The target is Stage V sporulation protein S from Paenibacillus.

Target sequence: MITICRISTHSNPVDAAQRIANVIRKCGVIELQAVGDNAISKAVKAVAIAQKSIVHNVDMVCTPSFMVADSKGDKVAGMKIVVENR

Starting binder sequence: MATKLYQFTADGITFALYVVPKRDEDGEPYSLLDIYEVIDGEDRPIIRVTFTKEQGEFLAAVFARN

The two are predicted to dock like this:
């Protein structure tokens, strides 16, 4: 029942931030998933943009966890970030 | 002392990311990720996220490789 938003190396952090904010307004919670350094940096950027640009007077709470994913036979570091409306 | 990890601009807003090493009351290390908006040379806090020490070091490496 939680919306999962996958962030990739091709994602635009501003666009991702708008999706984060929309889901938070509708559902109160979203889970971001990013695999690899570039995607992880974009996910963090998207959360910052969403909090400042879109979700006013509401604190978002972020709960990060690390994960390991397989990418073409290699183990690649990933991150999950559960973002909740406080 | 906080270490500036990265700075970026999106939608005309400048954000600054810091990793702050901390120790809890038991002396165990952990990290904070502090995200600020930068306005006219003032840093205004937006988000603070708590990480383990290892997670903070990982994020610092992620942004250094950016």
């Amino acid at each position: 029942m939680i919306t999962i938003c996958r962030i990739s190396t091709h994602s635009n952090p501003v666009d991702a931030a708008q999706r984060i904010a929309n889901v938070i307004r509708k559902c109160g919670v979203i889970e971001l998933q990013a695999v690899g350094d570039n995607a992880i940096s974009k996910a963090v950027k998207a959360v910052a943009i969403a909090q400042k640009s879109i979700v006013h007077n509401v604190d978002m709470v972020c709960t990060p966890s690390f994960m390991v994913a397989d990418s073409k036979g290699d183990k690649v570091a990933g991150m999950k970030i559960v973002v909740e409306n406080r | 002392m906080a270490t500036k990890l990265y700075q970026f601009t999106a939608d005309g807003i400048t954000f600054a990311l810091y990793v702050v090493p901390k120790r809890d009351e038991d002396g165990e290390p952990y990290s904070l990720l502090d995200i600020y908006e930068v306005i006219d040379g003032e840093d205004r806090p937006i988000i603070r996220v708590t990480f383990t020490k290892e997670q903070g070091e990982f994020l610092a490496a992620v942004f250094a490789r950016n």

Every statement about binding comes from a computed assessment of a predicted structure, and nothing is measured.

The first design applies F8L/L17R/V62L to the starting binder, which serves as the reference. Binder F8, on strand 1, lies against target K45 and I49; L17, on strand 2, grazes target V44; and V62, on the helix, rests on target D37. Predicted affinity decreases sharply, and the edits are dropped. No reliable pose emerges, so the new contacts are unknown. A charge at position 17 or a smaller side chain at 8 could disturb hydrophobic packing, but the effects cannot be separated.

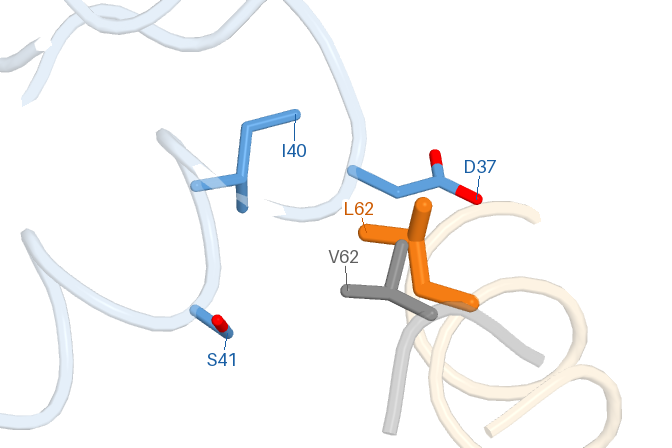
V62L with the variant laid onto the earlier design's pose, showing the old side chain in gray, the new one in orange, and target D37, I40 and S41 in blue. The close-ups each come from a single predicted structure, whose polar contacts are dashed; the discussion ignores those that don't recur across predictions.

Y6F/E37H/L59F also starts from the original binder, where Y6 touches target K45, E37 forms a salt bridge with target K52, and L59 only brushes target I40. This design ranks lower and is set aside. Its placement on the target is too uncertain to give contacts. Losing the negative charge opposite target K52 is one plausible cost, although either phenylalanine may contribute.

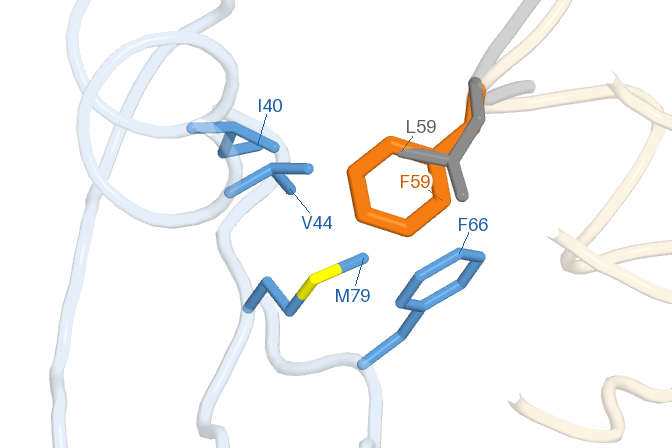
L59F near target I40, V44, F66 and M79, with the variant laid onto the earlier design's pose.

N66Q lengthens the binder's last residue, which hardly reaches target N38 and S41. The result is a better predicted binder and becomes the reference. Q66 hydrogen bonds to both of those residues and sits against target S41, probably because the extra methylene brings its amide within range. On the binder helix, F58 also picks up target M79, and V62 picks up target I40.

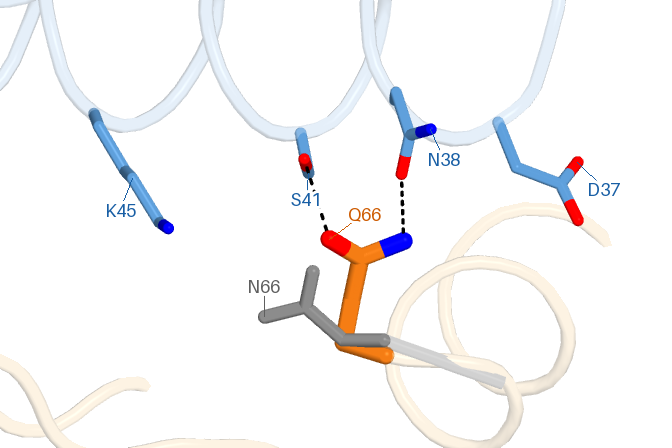
N66Q beside target D37, N38, S41 and K45.

D11L changes a binder loop residue that lies against target V14. Predicted affinity increases greatly, and the edit joins N66Q in the reference. L11 touches the same valine, so the likely difference is chemical. A carboxylate is costly to shield from water beside a nonpolar side chain, whereas leucine offers a matching hydrophobic surface.

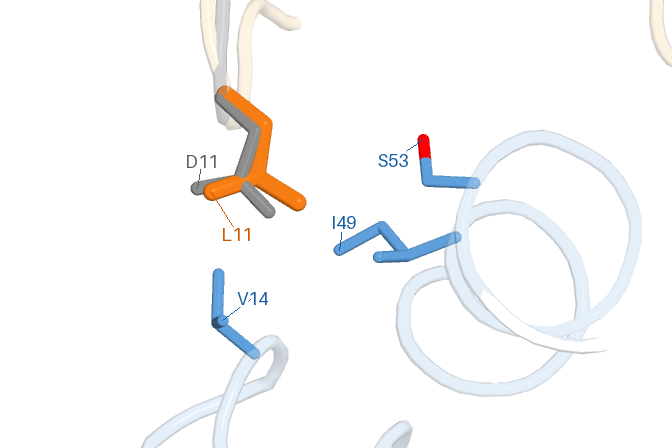
D11L with target V14, I49 and S53.

On binder strand 2, F15Q replaces a ring that spans target A48, I49 and K52. The design is expected to be a much weaker binder, so F15 stays. Q15 keeps only target A48, and farther away binder I47 leaves target M60 and binder Q55 leaves target P64. New contacts, including a hydrogen bond from binder Y6 to target K45, do not compensate. A flexible polar amide seems a poor substitute for a broad ring on this helix face.

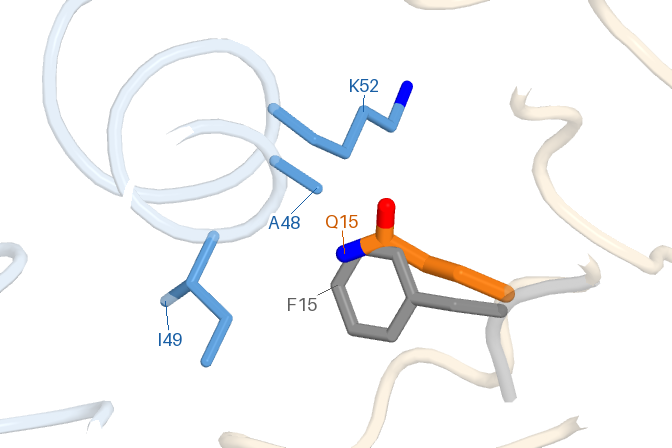
F15Q opposite target A48, I49 and K52.

I46D puts an acid on binder strand 4, where isoleucine rests against target Q51 and K52. It ranks far lower than the reference and is discarded. D46 stays on target K52 and forms a salt bridge with it, but lets go of target Q51. Binder I47 shifts from target M60 to V47 and A48, and binder Q55 loses target P64. The charge pair apparently cannot replace the nonpolar packing of isoleucine.

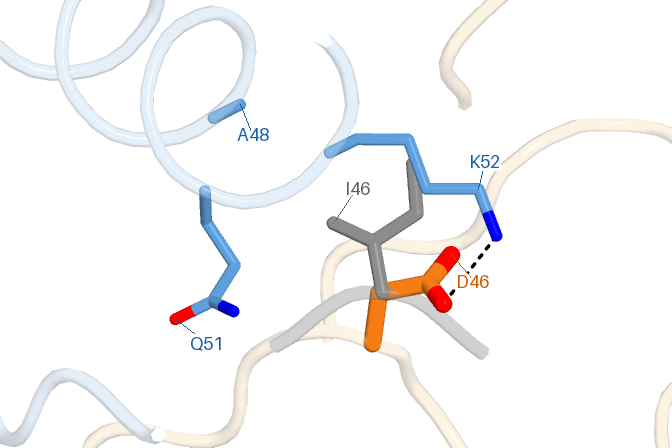
I46D alongside target A48, Q51 and K52.

F58D alters the binder helix, where the ring sits among target I40, F66, A77 and M79. Predicted affinity decreases steeply, and the reference keeps F58. Of these partners, D58 reaches only target F66, and binder Q55 loses its hydrogen bond to the backbone of target P64. The short, charged side chain probably leaves this hydrophobic patch poorly covered while paying to give up water.

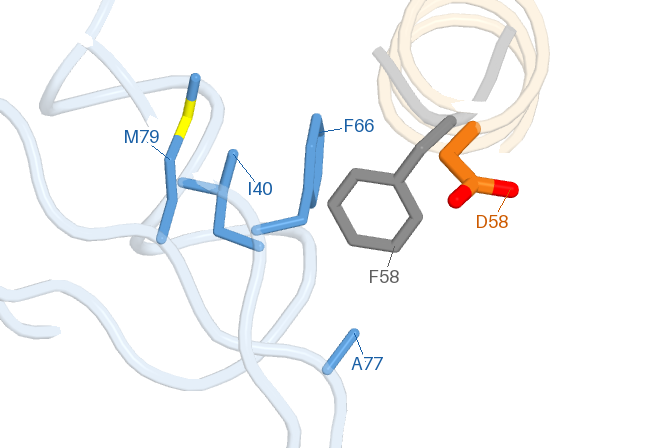
F58D among target I40, F66, A77 and M79.

L11K returns to the binder loop, where leucine covers target V14. This is a poorer predicted binder, and L11 is retained. K11 still meets the valine, so the contacts alone do not explain the drop. With both aspartate and lysine ranking below leucine, the site appears to prefer a nonpolar side chain to either charge.

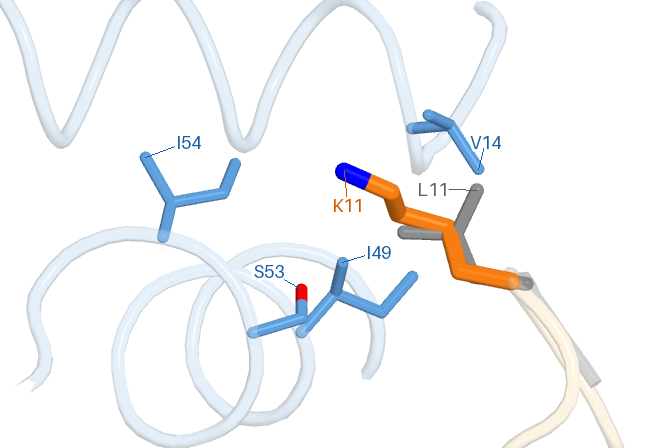
L11K near target V14, I49, S53 and I54.

I46Y places an aromatic ring where the binder's isoleucine meets target Q51 and K52. The design ranks much lower and is not kept. Y46 makes no stable contact with the target, binder I47 loses target M60, and binder Q55 no longer lies against target P64, although binder L59 gains target M79. Taken with I46D, this suggests that the compact aliphatic shape matters and that bulk is no substitute.

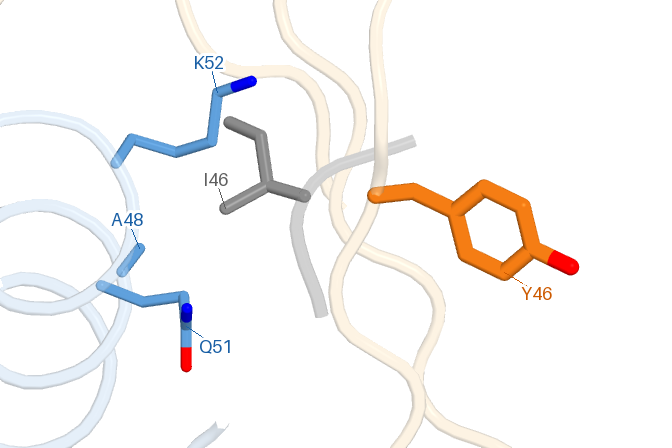
I46Y with target A48, Q51 and K52.

I13S shortens a residue on binder strand 2 that leans on target K52. A much weaker binder is expected, and the reference is unchanged. S13 scarcely reaches the lysine, and the contacts of binder I47 with target M60 and binder Q55 with target P64 disappear again. Isoleucine probably helps cover the hydrocarbon stem of target K52, which a small polar serine cannot do.

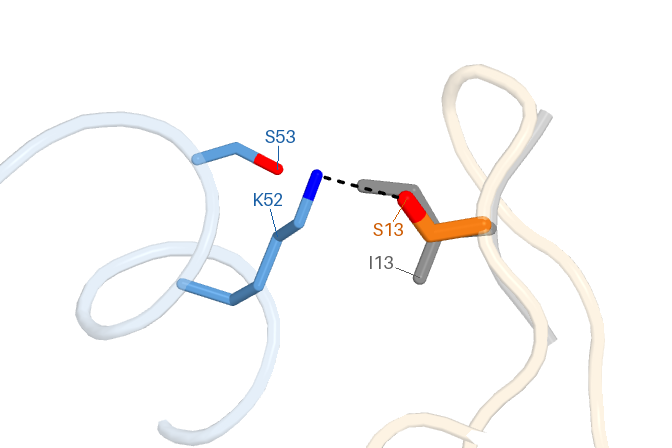
I13S next to target K52 and S53.

A10M/I46Y/Q55S edits separate parts of the binder. A10 touches target I49, I46 touches target Q51 and K52, and Q55 lies on target P64 and F66 while hydrogen bonding to the P64 backbone. Predicted affinity decreases greatly, and none of the edits is kept. M10 extends to target P13 and V14 while holding I49, but binder F8 loses that target isoleucine. Y46 retains its partners this time, and S55 keeps only the packing against target P64. Since I46Y alone causes a large drop, it may be enough to explain this one, leaving the other edits hard to judge.

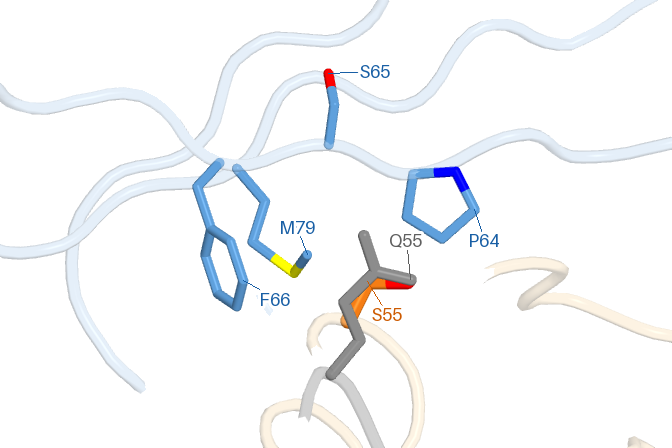
Q55S near target P64, S65, F66 and M79.

V49I adds a methyl group on binder strand 4, where valine contacts target C62 and P64. The design ranks higher and becomes the reference, now carrying D11L/V49I/N66Q. Binder I49 has the same partners, so no new contact accounts for the gain. A slightly larger side chain that is still beta-branched may fill the space more closely while suiting the strand.

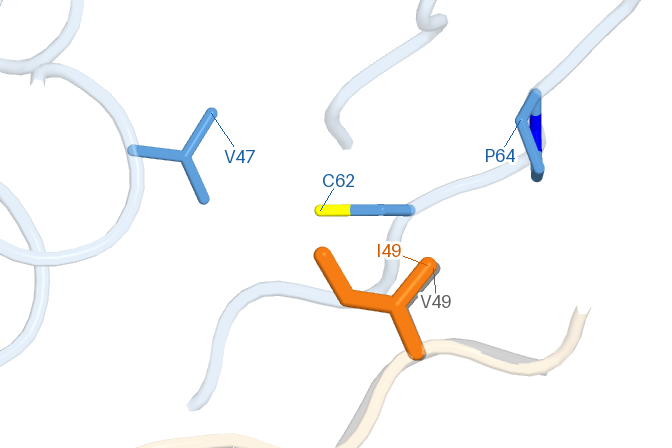
V49I facing target V47, C62 and P64.

Further along that strand, F51L removes a ring that lies against target P64 and M79. Predicted affinity is essentially unchanged, and the reference stays as it is. L51 only skims target P64, while binder L59 comes into contact with target M79. That neighbor may make up for the lost packing.

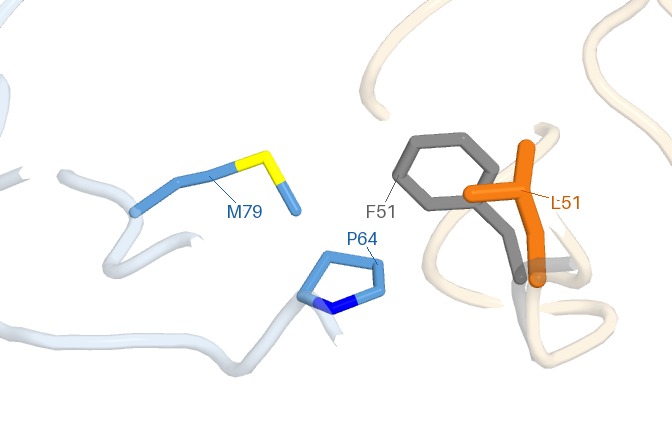
F51L beside target P64 and M79.

I46G strips away the binder side chain that rests on target Q51 and K52. The design is a far poorer predicted binder and is dropped. G46 makes only marginal contact with target Q51, and binder I13, I47 and Q55 lose their packing against target K52, M60 and P64, respectively. Glycine may loosen the strand as well as leave a gap. Aspartate, tyrosine and glycine all rank far below isoleucine, which points to a need for its particular shape.

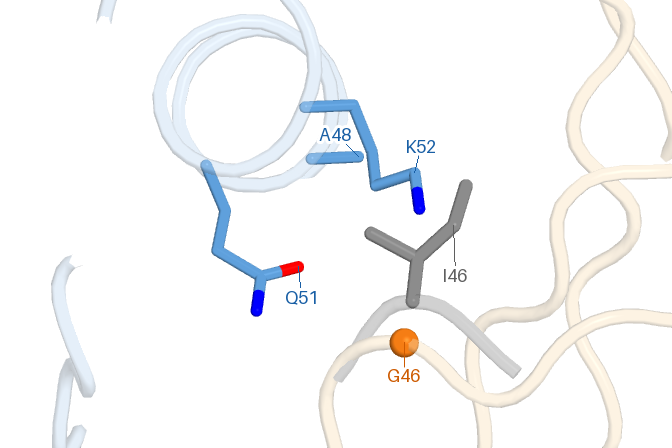
I46G opposite target A48, Q51 and K52.

L11T/I49W/Q66H revisits the positions already changed in the reference. Binder L11 covers target V14, binder I49 meets target C62 and P64, and binder Q66 lies against target S41 and hydrogen bonds to it. The combination ranks far lower and is not carried forward. T11 still touches target V14, W49 keeps target C62 but trades P64 for V47, and H66 has no lasting contact. A more polar loop, an oversized ring and a lost hydrogen bond are all possible causes, and none is isolated.

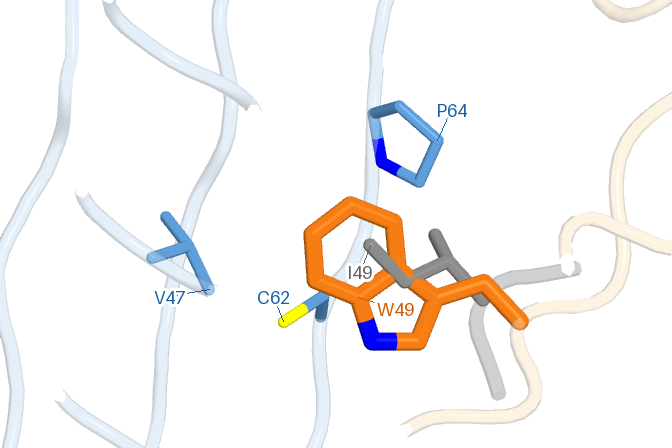
I49W with target V47, C62 and P64.

Y6E puts an acid on binder strand 1, where tyrosine lies along target K45. The design ranks about level with the reference and does not replace it. E6 forms a salt bridge with the lysine, binder R65 gains packing against target D37, and binder Q66 loses its packing against target S41. Charge pairing and aromatic packing seem to be worth about the same here.

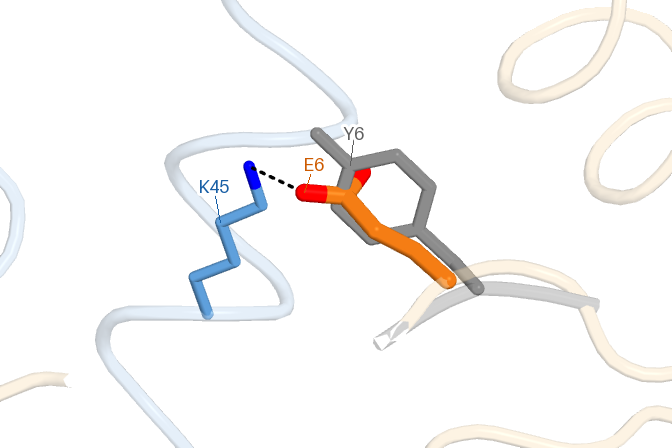
Y6E beside target K45.

In Y6E/F51L/A60I, the outgoing Y6 touches target K45, F51 touches target P64 and M79, and A60, on the binder helix, has no consistent target contact. This design is expected to be a stronger binder, and all its edits enter the reference. E6 pairs with target K45, L51 grazes target P64, and I60 still makes no stable contact. Binder E54 gains target F66, and binder L59 takes over target M79 as binder Q55 leaves it. Y6E and F51L are each neutral alone, so the gain may come from A60I or from the combination. An effect on how the helix sits is possible, but the contacts do not settle it.

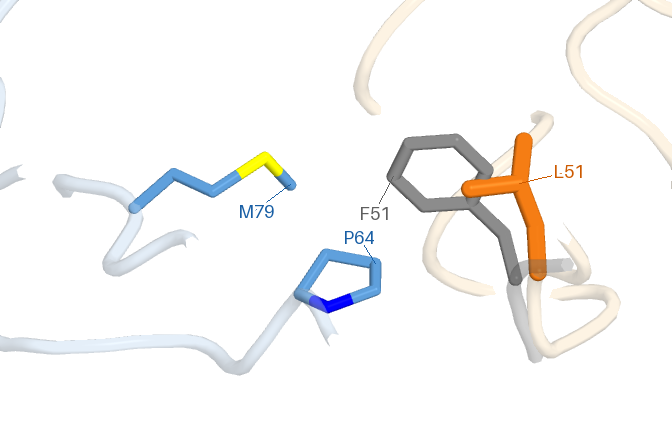
F51L in the combined design, with target P64 and M79.

L17H changes a residue on binder strand 2 that only brushes target V44. Predicted affinity decreases sharply, and L17 is kept. H17 has no stable target contact, while binder F8 loses target I49 and binder F15 loses target K52. Leucine probably supports these rings from within the binder's fold, a role poorly suited to a polar side chain. The earlier design containing L17R fits this reading, although it has other edits too.

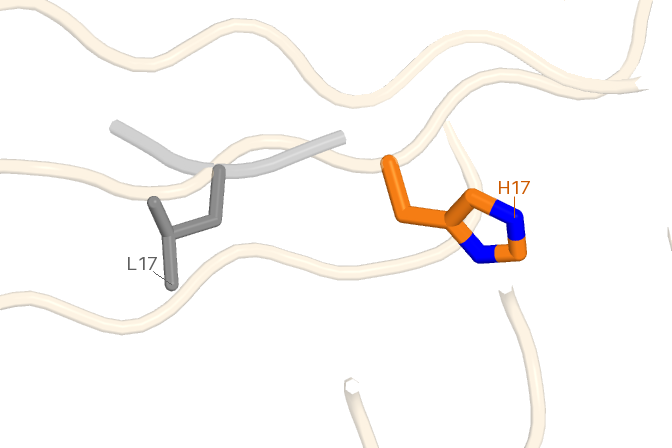
L17H with the old binder laid onto the new pose and no target residue close enough to be drawn.

The best design overall carries Y6E/D11L/V49I/F51L/A60I/N66Q. It ranks far higher than the starting binder, and its interface is predicted with confidence.

Final binder sequence: MATKLEQFTALGITFALYVVPKRDEDGEPYSLLDIYEVIDGEDRPIIRITLTKEQGEFLIAVFARQ

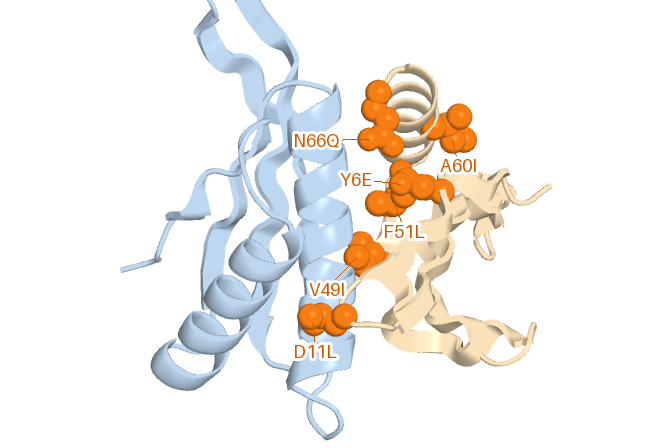
The whole final complex, with the target in pale blue, the binder in pale orange and the side chains that differ from the start as orange spheres.

The predictions favor a binder that covers this target with closely fitted hydrophobic side chains. The target helix face bearing A48, I49, Q51 and K52 is best met by an aromatic ring at binder position 15 and isoleucines at 13 and 46. The target patch of I40, F66, A77 and M79 favors phenylalanine at binder 58. Target V14 favors leucine at binder 11, and target C62 and P64 favor isoleucine over valine at binder 49. Leucine at binder 17 appears to matter despite making little direct contact.

Among polar contacts, glutamine is favored over asparagine at binder 66, where it reaches target S41. The best design also keeps binder E37 paired with target K52, binder R65 with target D37, and binder Q55 with the backbone of target P64, though none of these is tested alone. Binder position 6 accepts tyrosine or glutamate, and 51 accepts phenylalanine or leucine, while isoleucine at 60 is supported only in combination. The predictions disfavor charged or polar replacements at binder 11, 13, 15, 17 and 58, and every tested departure from isoleucine at 46, even one that adds a salt bridge.